# Side-chain swaps in a nanobody against a bacterial ABM domain-containing protein

The target was a bacterial ABM domain-containing protein: MITVLASITVKDGSMEEFLRIFKENVSAVLAEEGCIEYYPAIDTRTDLPPQIYQENTVTIIEKWQSLAALKAHLATAHMLAYKEATASMLETLSLKILENA

The starting nanobody, numbered sequentially and not by an antibody scheme, was: QVQLQESGGGLVQPGGSLRLSCAASGFTISNAINYWVRQAPEKGLEWVSTIFYDGISIYYKDSVKGRFTVSRDNAKNTLYLQMNSLKPEDAAQYYCAAETTQGGLFSLYRGQGTQVTVSS

Here is the predicted structure of the unmutated complex.
């Protein structure tokens, strides 16, 4: 079992459209073999000093049964369609791929 | 200055074979996730295959498994698609694409494509 945190920064003004397209793809992702969790989250402002707050950033919260399931997910037709539809909106992408400690 | 240049398309009979090439410049192809995609007339863009950074994790659309083979020559900075047992439904403009995330910066590049025609 692996946990993935995907940090996606979108161009200013693109968040609403990015999330609409992302959410249209969620049911297809949840139907993939080995998908346990998959949903978008955004930063919320707090007064907690350790908090890092990032504008225009979506964190995708994911759990997959295996790394093989994650790689298969990234190679699906619906993920490529999503990437093509959102490519002009993106600035940065990074992944943390994690296992239980 | 990033470029992807597809070649190797042409006219072939059903059951025939073609080998497509995608020459990359302006980036290192092994630092990208690489795709083959295709588009037939009046159809949307269709995913065909993906090869990951390691050159070993390779995935195909179900309808082309066993007939198409992706490979990569890192020394020539070139991606290949060997297409065997071609069918009329394989006729399309074929594109290679590359996804890079160097320094956290996302980029998606696609070439101009090469035409594959399958007819008797």
């Amino acid at each position: 079992m692996i946990t993935v945190l995907a940090s996606i920064t979108v161009k200013d003004g693109s968040m609403e459209e990015f999330l609409r397209i992302f959410k249209e793809n969620v049911s297809a992702v949840l139907a993939e073999e080995g998908c346990i969790e998959y949903y978008p989250a955004i930063d919320t402002r707090t007064d907690l000093p350790p908090q890092i707050y990032q504008e225009n950033t979506v964190t995708i919260i994911e759990k997959w049964q295996s790394l093989a399931a994650l790689k298969a997910h990234l190679a699906t037709a619906h993920m490529l369609a999503y990437k093509e539809a959102t490519a002009s909106m993106l600035e940065t992408l990074s992944l943390k791929i994690l296992e239980n400690a | 200055q990033v470029q992807l240049q597809e070649s190797g398309g042409g006219l072939v009979q059903p059951g025939g074979s073609l080998r497509l090439s995608c020459a990359a410049s302006g980036f290192t192809i092994s630092n990208a996730i690489n795709y083959w995609v295709r588009q037939a007339p009046e159809k949307g863009l269709e995913w065909v295959s993906t090869i990951f950074y390691d050159g070993i994790s390779i995935y195909y659309k179900d309808s082309v498994k066993g007939r198409f083979t992706v490979s990569r020559d890192n020394a020539k900075n070139t991606l290949y698609l060997q297409m065997n047992s071609l069918k009329p439904e394989d006729a399309a403009q074929y594109y290679c694409a590359a996804e890079t995330t160097q320094g956290g910066l996302f980029s998606l590049y696609r070439g101009q494509g090469t035409q594959v025609t399958v007819s008797s």

However plausible they seem, all structures and binding effects described here were computed, not measured.

## 1. T50Y

The first variant put tyrosine in place of T50, a CDR2 residue that rested against A75 in a target helix. With T50Y, predicted affinity for the target fell sharply, and the starting design remained the baseline.

The variant could not be placed on the target with confidence. Threonine already reached the target's small alanine, so there was probably too little room for an aromatic ring.

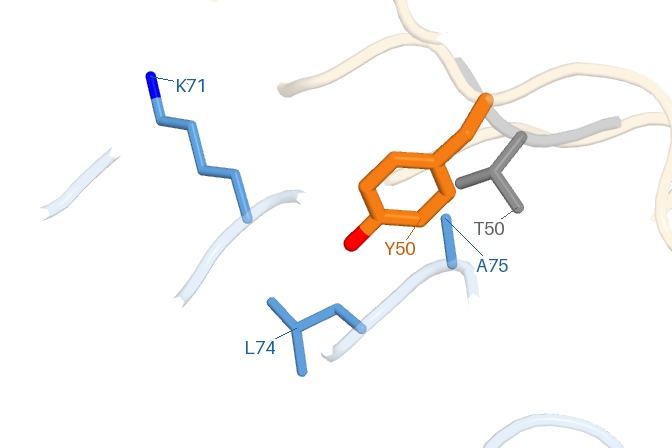
The T50Y swap is shown with the old side chain in gray, the new one in orange, and target K71, L74 and A75 in blue. In every panel, a dashed line is a polar contact in that particular model; a bond that most other predictions lack is treated as absent in the text.

## 2. N31D

N31 in CDR1, which had no steady contact with the target, became aspartate. For this binder, N31D was predicted to be roughly binding-neutral, and it was not retained.

The aspartate also made no lasting contact. Its negative charge presumably lay too far from the interface to matter.

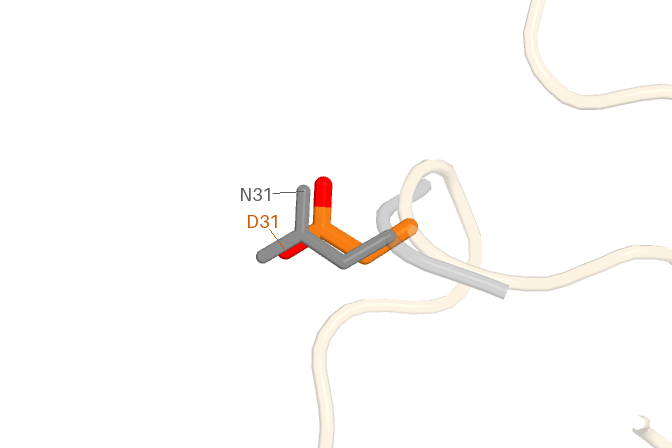
The N31D swap is shown with no target residue near enough to be drawn.

## 3. G104L

G104 in CDR3 formed a backbone-to-backbone hydrogen bond with L93 in a target strand, and was changed to leucine. Relative to the baseline, G104L seemed to leave modelled complex formation unaffected, so glycine stayed.

The leucine preserved the hydrogen bond, which required no particular side chain, and lay against target T92 and S94. These small polar neighbors may have offered little reward for added hydrophobic surface.

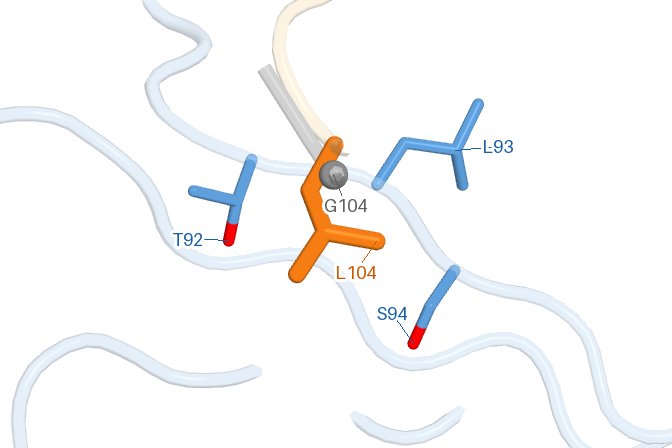
The G104L swap is shown beside target T92, L93 and S94.

## 4. L108Q

L108 in CDR3 lay against the target's helical residues K83, E84 and A87, and was replaced by glutamine. Predicted affinity after L108Q was greatly reduced, and the swap was discarded.

No reliable bound arrangement emerged. Leucine can cover an alanine and the hydrocarbon stems of lysine and glutamate. Glutamine is similar in size, but burying its amide there probably meant shedding water without adequate compensation.

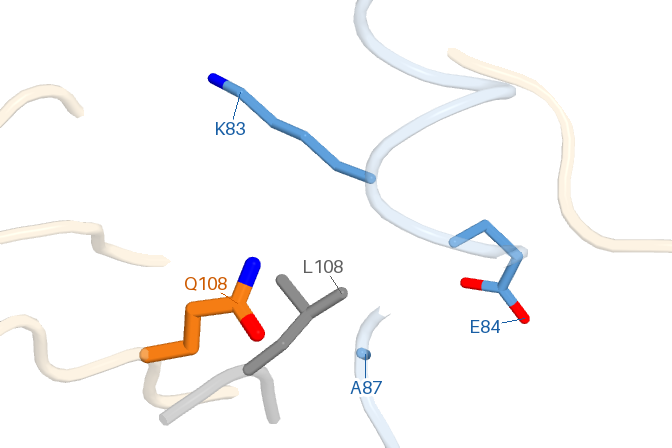
The L108Q swap is shown with target K83, E84 and A87.

## 5. S57G/Y59T

Two CDR2 side chains were trimmed together. S57 had hydrogen-bonded to target K71, while Y59 had covered target K71, A72 and A75. Applied to this binder, S57G/Y59T was predicted to be highly detrimental to binding, and the baseline stood.

The position of the variant on the target was uncertain. Loss of the serine hydroxyl, added flexibility from glycine and removal of the broad aromatic ring could all have contributed, and their effects could not be separated.

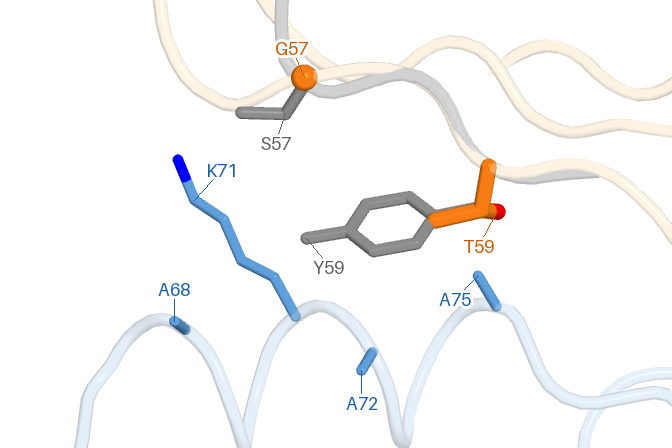
The S57G/Y59T variant is laid onto the earlier design's pose, beside target A68, K71, A72 and A75.

## 6. I33M/L105P

This variant changed I33 in CDR1, which had no stable target contact, and L105 in CDR3, which only grazed target E91 and T92. With I33M/L105P, affinity was expected to increase, and the variant became the baseline.

M33 now reached target L74 and P105 settled against target E91, although binder G104 lost its backbone hydrogen bond to target L93. The longer, unbranched methionine may have reached a hydrophobic patch that isoleucine could not, and proline may have stiffened the loop. Neither swap was tested alone.

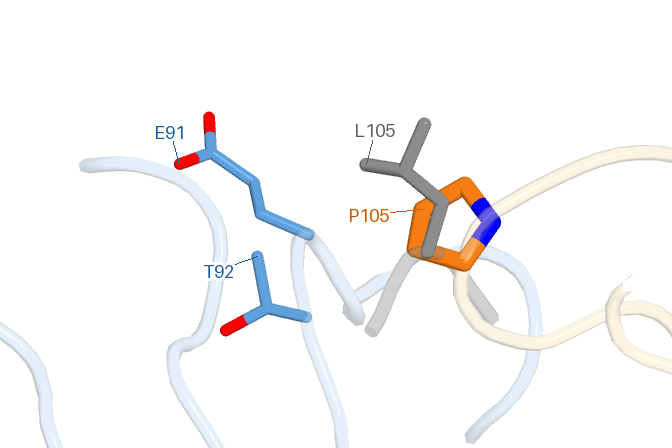
The L105P swap is shown with target E91 and T92.

## 7. S57N

In the new baseline, S57 of CDR2 only brushed target K71, and it was exchanged for asparagine. For this binder, S57N made little difference to computed binding, and the baseline was unchanged.

N57 touched the lysine just as lightly. Elsewhere, binder T50 gained a hydrogen bond to the backbone of target A75, while target L80 gained contact with binder L108 and lost it with framework W47. These adjustments apparently had little net effect.

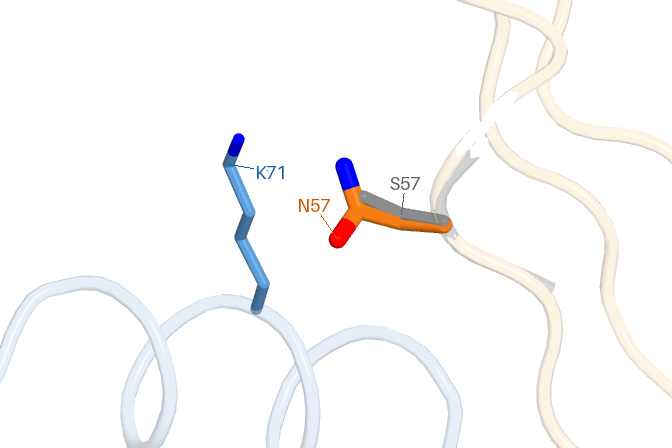
The S57N swap is shown next to target K71.

## 8. D54Y

D54 in CDR2, which formed a salt bridge with target K71, became tyrosine. Relative to the baseline, D54Y was predicted to disfavor complex formation strongly, and aspartate was kept.

The modelling gave no trustworthy complex. The swap removed a charge pair, but that need not have been the main cost, since a bulky ring in place of a short polar side chain could also have crowded the lysine or distorted the loop.

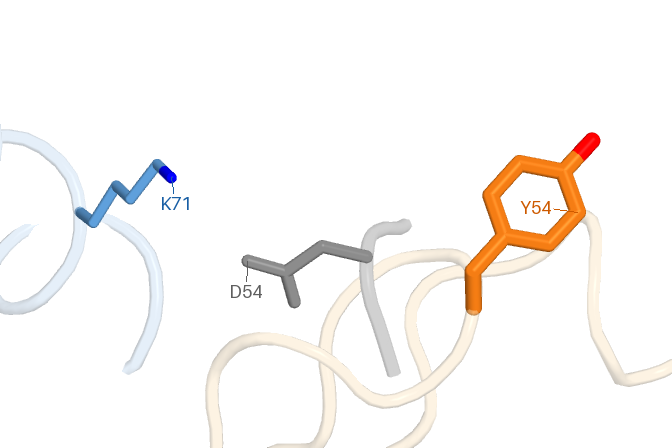
The D54Y swap is shown with target K71.

## 9. S57K/L108A

Binder S57, at the fringe of target K71, became lysine, while binder L108, which in this baseline rested on target E84, became alanine. Computed affinity after S57K/L108A was much lower, and neither swap was adopted.

No binding mode could be assigned with confidence. The new lysine may have repelled target K71, and alanine may have left a gap over the helix. The latter reading agreed with L108Q in suggesting a need for a sizable nonpolar side chain, though either swap could have been responsible.

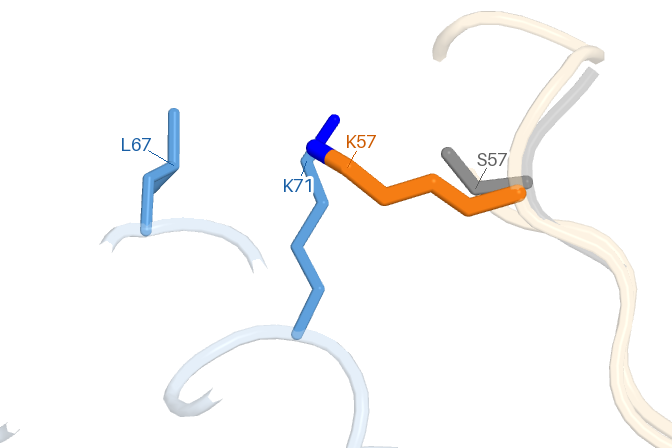
The S57K swap is shown near target L67 and K71, with the variant laid onto the earlier design's pose.

## 10. S57P/E99D

Proline replaced binder S57, with its glancing contact to target K71, and aspartate replaced E99 in CDR3, which lay against target K83 and formed a salt bridge with it. Applied together, the swaps were predicted to be detrimental to binding and were set aside.

The new contacts could not be established. Aspartate retains the charge but is one methylene shorter, so it may have reached the lysine poorly. Proline could equally have strained the CDR2 backbone.

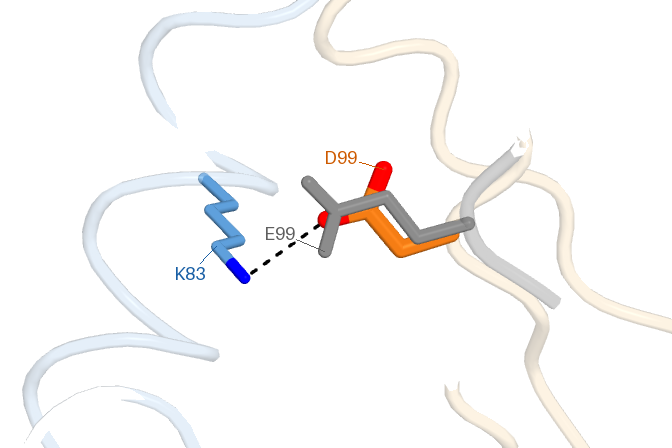
The E99D swap is shown with target K83.

## 11. F52K

F52 in CDR2, whose ring lay against target K71 and L74, was changed to lysine. With F52K, expected affinity dropped steeply, and phenylalanine was retained.

The variant found no convincing position on the target. A likely explanation was that the swap both removed a flat hydrophobic surface and brought a positive charge close to target K71.

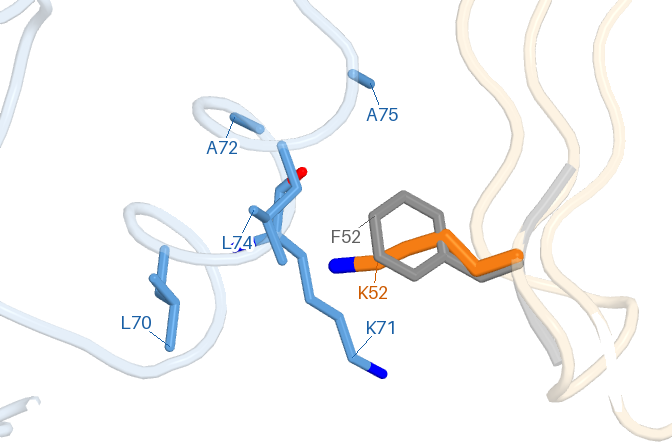
The F52K variant is laid onto the earlier design's pose, with target L70, K71, A72, L74 and A75.

## 12. S57N/G103N

Asparagine was introduced at both S57, which skimmed target K71, and G103 in CDR3, which had no persistent target contact. For this binder, S57N/G103N was predicted to help binding, and both swaps entered the baseline.

N57 still made only marginal contact, and N103 made no steady one. Binder T50 gained a hydrogen bond to the backbone of target A75, and binder L108 extended onto target L80 and K83. Meanwhile, binder W47 left target L80 and binder D54 lost its salt bridge to target K71, suggesting that this bridge was dispensable.

Because S57N alone had been neutral on the same baseline, the gain appeared to require G103N, by itself or in combination. Direct contacts did not explain it, although an effect on the shape of CDR3 was possible.

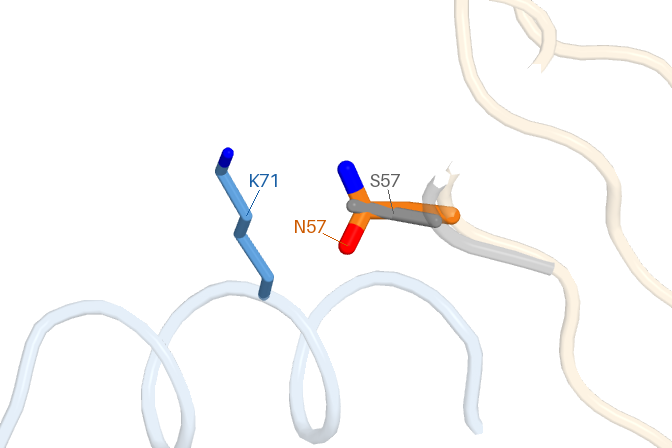
The S57N swap of the S57N/G103N variant is shown beside target K71.

## 13. Y35R

Y35 in CDR1, which contacted target L80 and hydrogen-bonded to target K83, became arginine. Relative to the baseline, Y35R seemed to disfavor modelled complex formation severely, and it was dropped.

No dependable structure of the complex was obtained. Tyrosine probably suited both neighbors, offering a ring to the leucine and a hydroxyl to the lysine. Arginine's side chain could not accept that hydrogen bond and would have put like charges together.

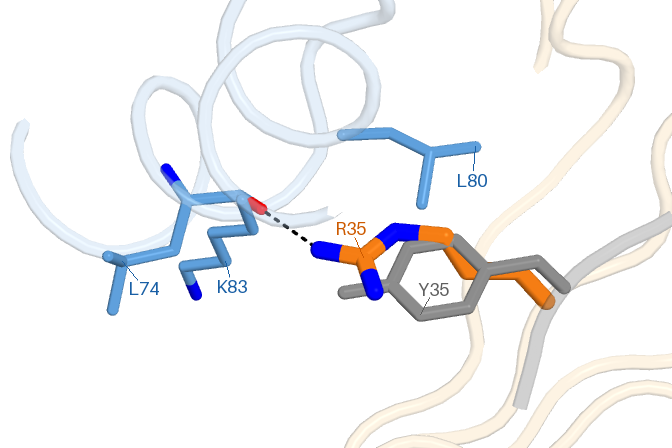
The Y35R swap is shown with target L74, L80 and K83.

## 14. N57E/P105Y

Binder N57, in faint contact with target K71, became glutamate, and binder P105, seated on target E91 and T92, became tyrosine. Predicted affinity after N57E/P105Y was reduced, so the baseline held.

E57 lay against target K71 without forming a salt bridge, and Y105 retained target T92 but not E91. Framework V37 gained contact with target L80 as binder L108 lost it, and binder T50 lost its hydrogen bond to target A75. Replacing the compact proline may have shifted CDR3, but a cost from the glutamate could not be excluded.

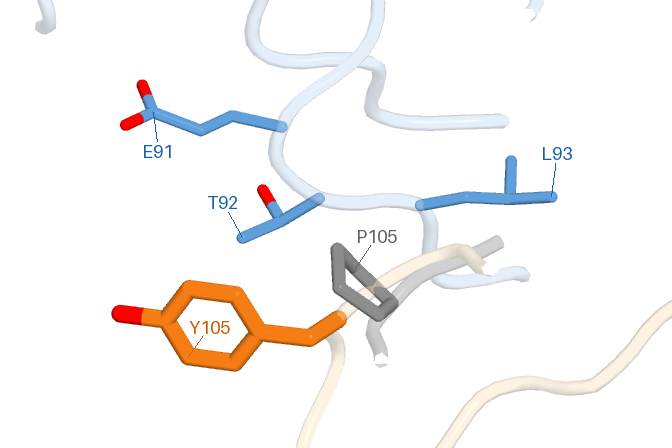
The P105Y swap is shown with target E91, T92 and L93.

## 15. F106Y

F106 in CDR3 sat among target K83, A87, L90 and L93, where a helix leads through a loop into a strand. Changing it to tyrosine added only a hydroxyl. Applied to this binder, F106Y was predicted to impair binding, and it was not carried forward.

Y106 kept target L90 and L93 but lost K83 and A87, and the hydrogen bond from binder T50 to target A75 disappeared. This largely nonpolar site probably accommodated the hydroxyl poorly, displacing the ring.

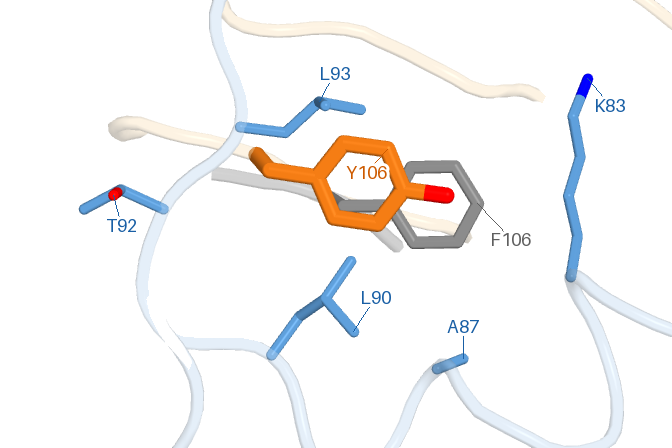
The F106Y swap is shown among target K83, A87, L90, T92 and L93.

## 16. Y59W

Y59 in CDR2, which in this baseline contacted target A72 and A75, was replaced by tryptophan. With Y59W, predicted affinity rose greatly, and the variant became the baseline.

W59 kept both alanine contacts and also covered target K71. Small alanine side chains leave a fairly flat helix face, and the broader indole probably spanned it more fully while reaching the lysine's hydrocarbon stem. The poor prediction for S57G/Y59T was consistent with this reading.

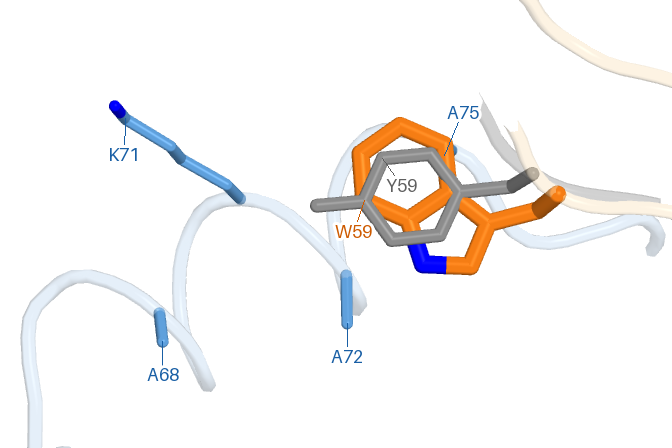
The Y59W swap is shown with target A68, K71, A72 and A75.

## 17. M33E/Y35S

Two CDR1 residues were exchanged: M33, which touched target L74, and Y35, which lay on target L80 and hydrogen-bonded to target K83. Computed affinity after M33E/Y35S was greatly reduced, and both swaps were rejected.

The bound geometry was too uncertain to interpret. Glutamate would have set a charge beside a leucine, and serine was probably too short to replace either tyrosine contact. Their separate costs remained unknown.

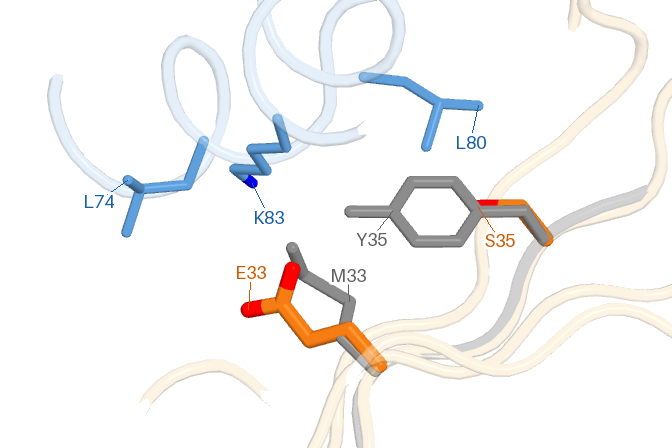
The M33E/Y35S variant is laid onto the earlier design's pose, beside target L74, L80 and K83.

## The resulting design and what the predictions favored

The best design was variant 16, which carried I33M/S57N/Y59W/G103N/L105P and was predicted to bind far better than the start, with a confidently modelled interface. Its sequence was: QVQLQESGGGLVQPGGSLRLSCAASGFTISNAMNYWVRQAPEKGLEWVSTIFYDGINIWYKDSVKGRFTVSRDNAKNTLYLQMNSLKPEDAAQYYCAAETTQNGPFSLYRGQGTQVTVSS

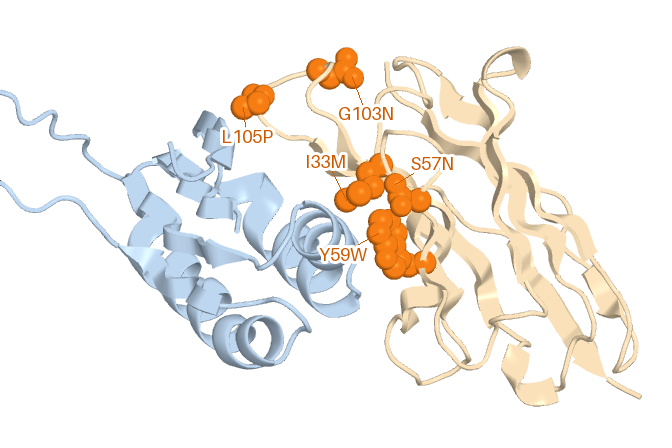
The whole final complex is shown with the target in pale blue, the binder in pale orange, and side chains that differ from the start as orange spheres.

Along the target's helical face from K71 to A75, the predictions favored aromatic cover from binder F52 and W59, with a small residue at position 50, where threonine hydrogen-bonded to the target backbone. Around target L80, K83 and E84, they favored binder Y35, with its ring and hydroxyl, and the nonpolar L108. Binder E99 and framework R110 supplied complementary charges to target K83 and E84, respectively, although E99 was never changed alone and R110 was not varied.

Toward the target strand, the preferred residue at binder position 106 was phenylalanine, nestled against target A87, L90 and L93. Binder M33 and P105 were favored as a pair, as were N57 and N103.

The predictions argued against bulky rings at binder positions 50 and 54, positive charges at 35 and 52 near the target's lysines, and polar groups at 106 and 108. Added contact alone, as at position 104, brought no predicted benefit. The clearest gain came from matching a broad aromatic side chain to the target's alanine-rich helix face.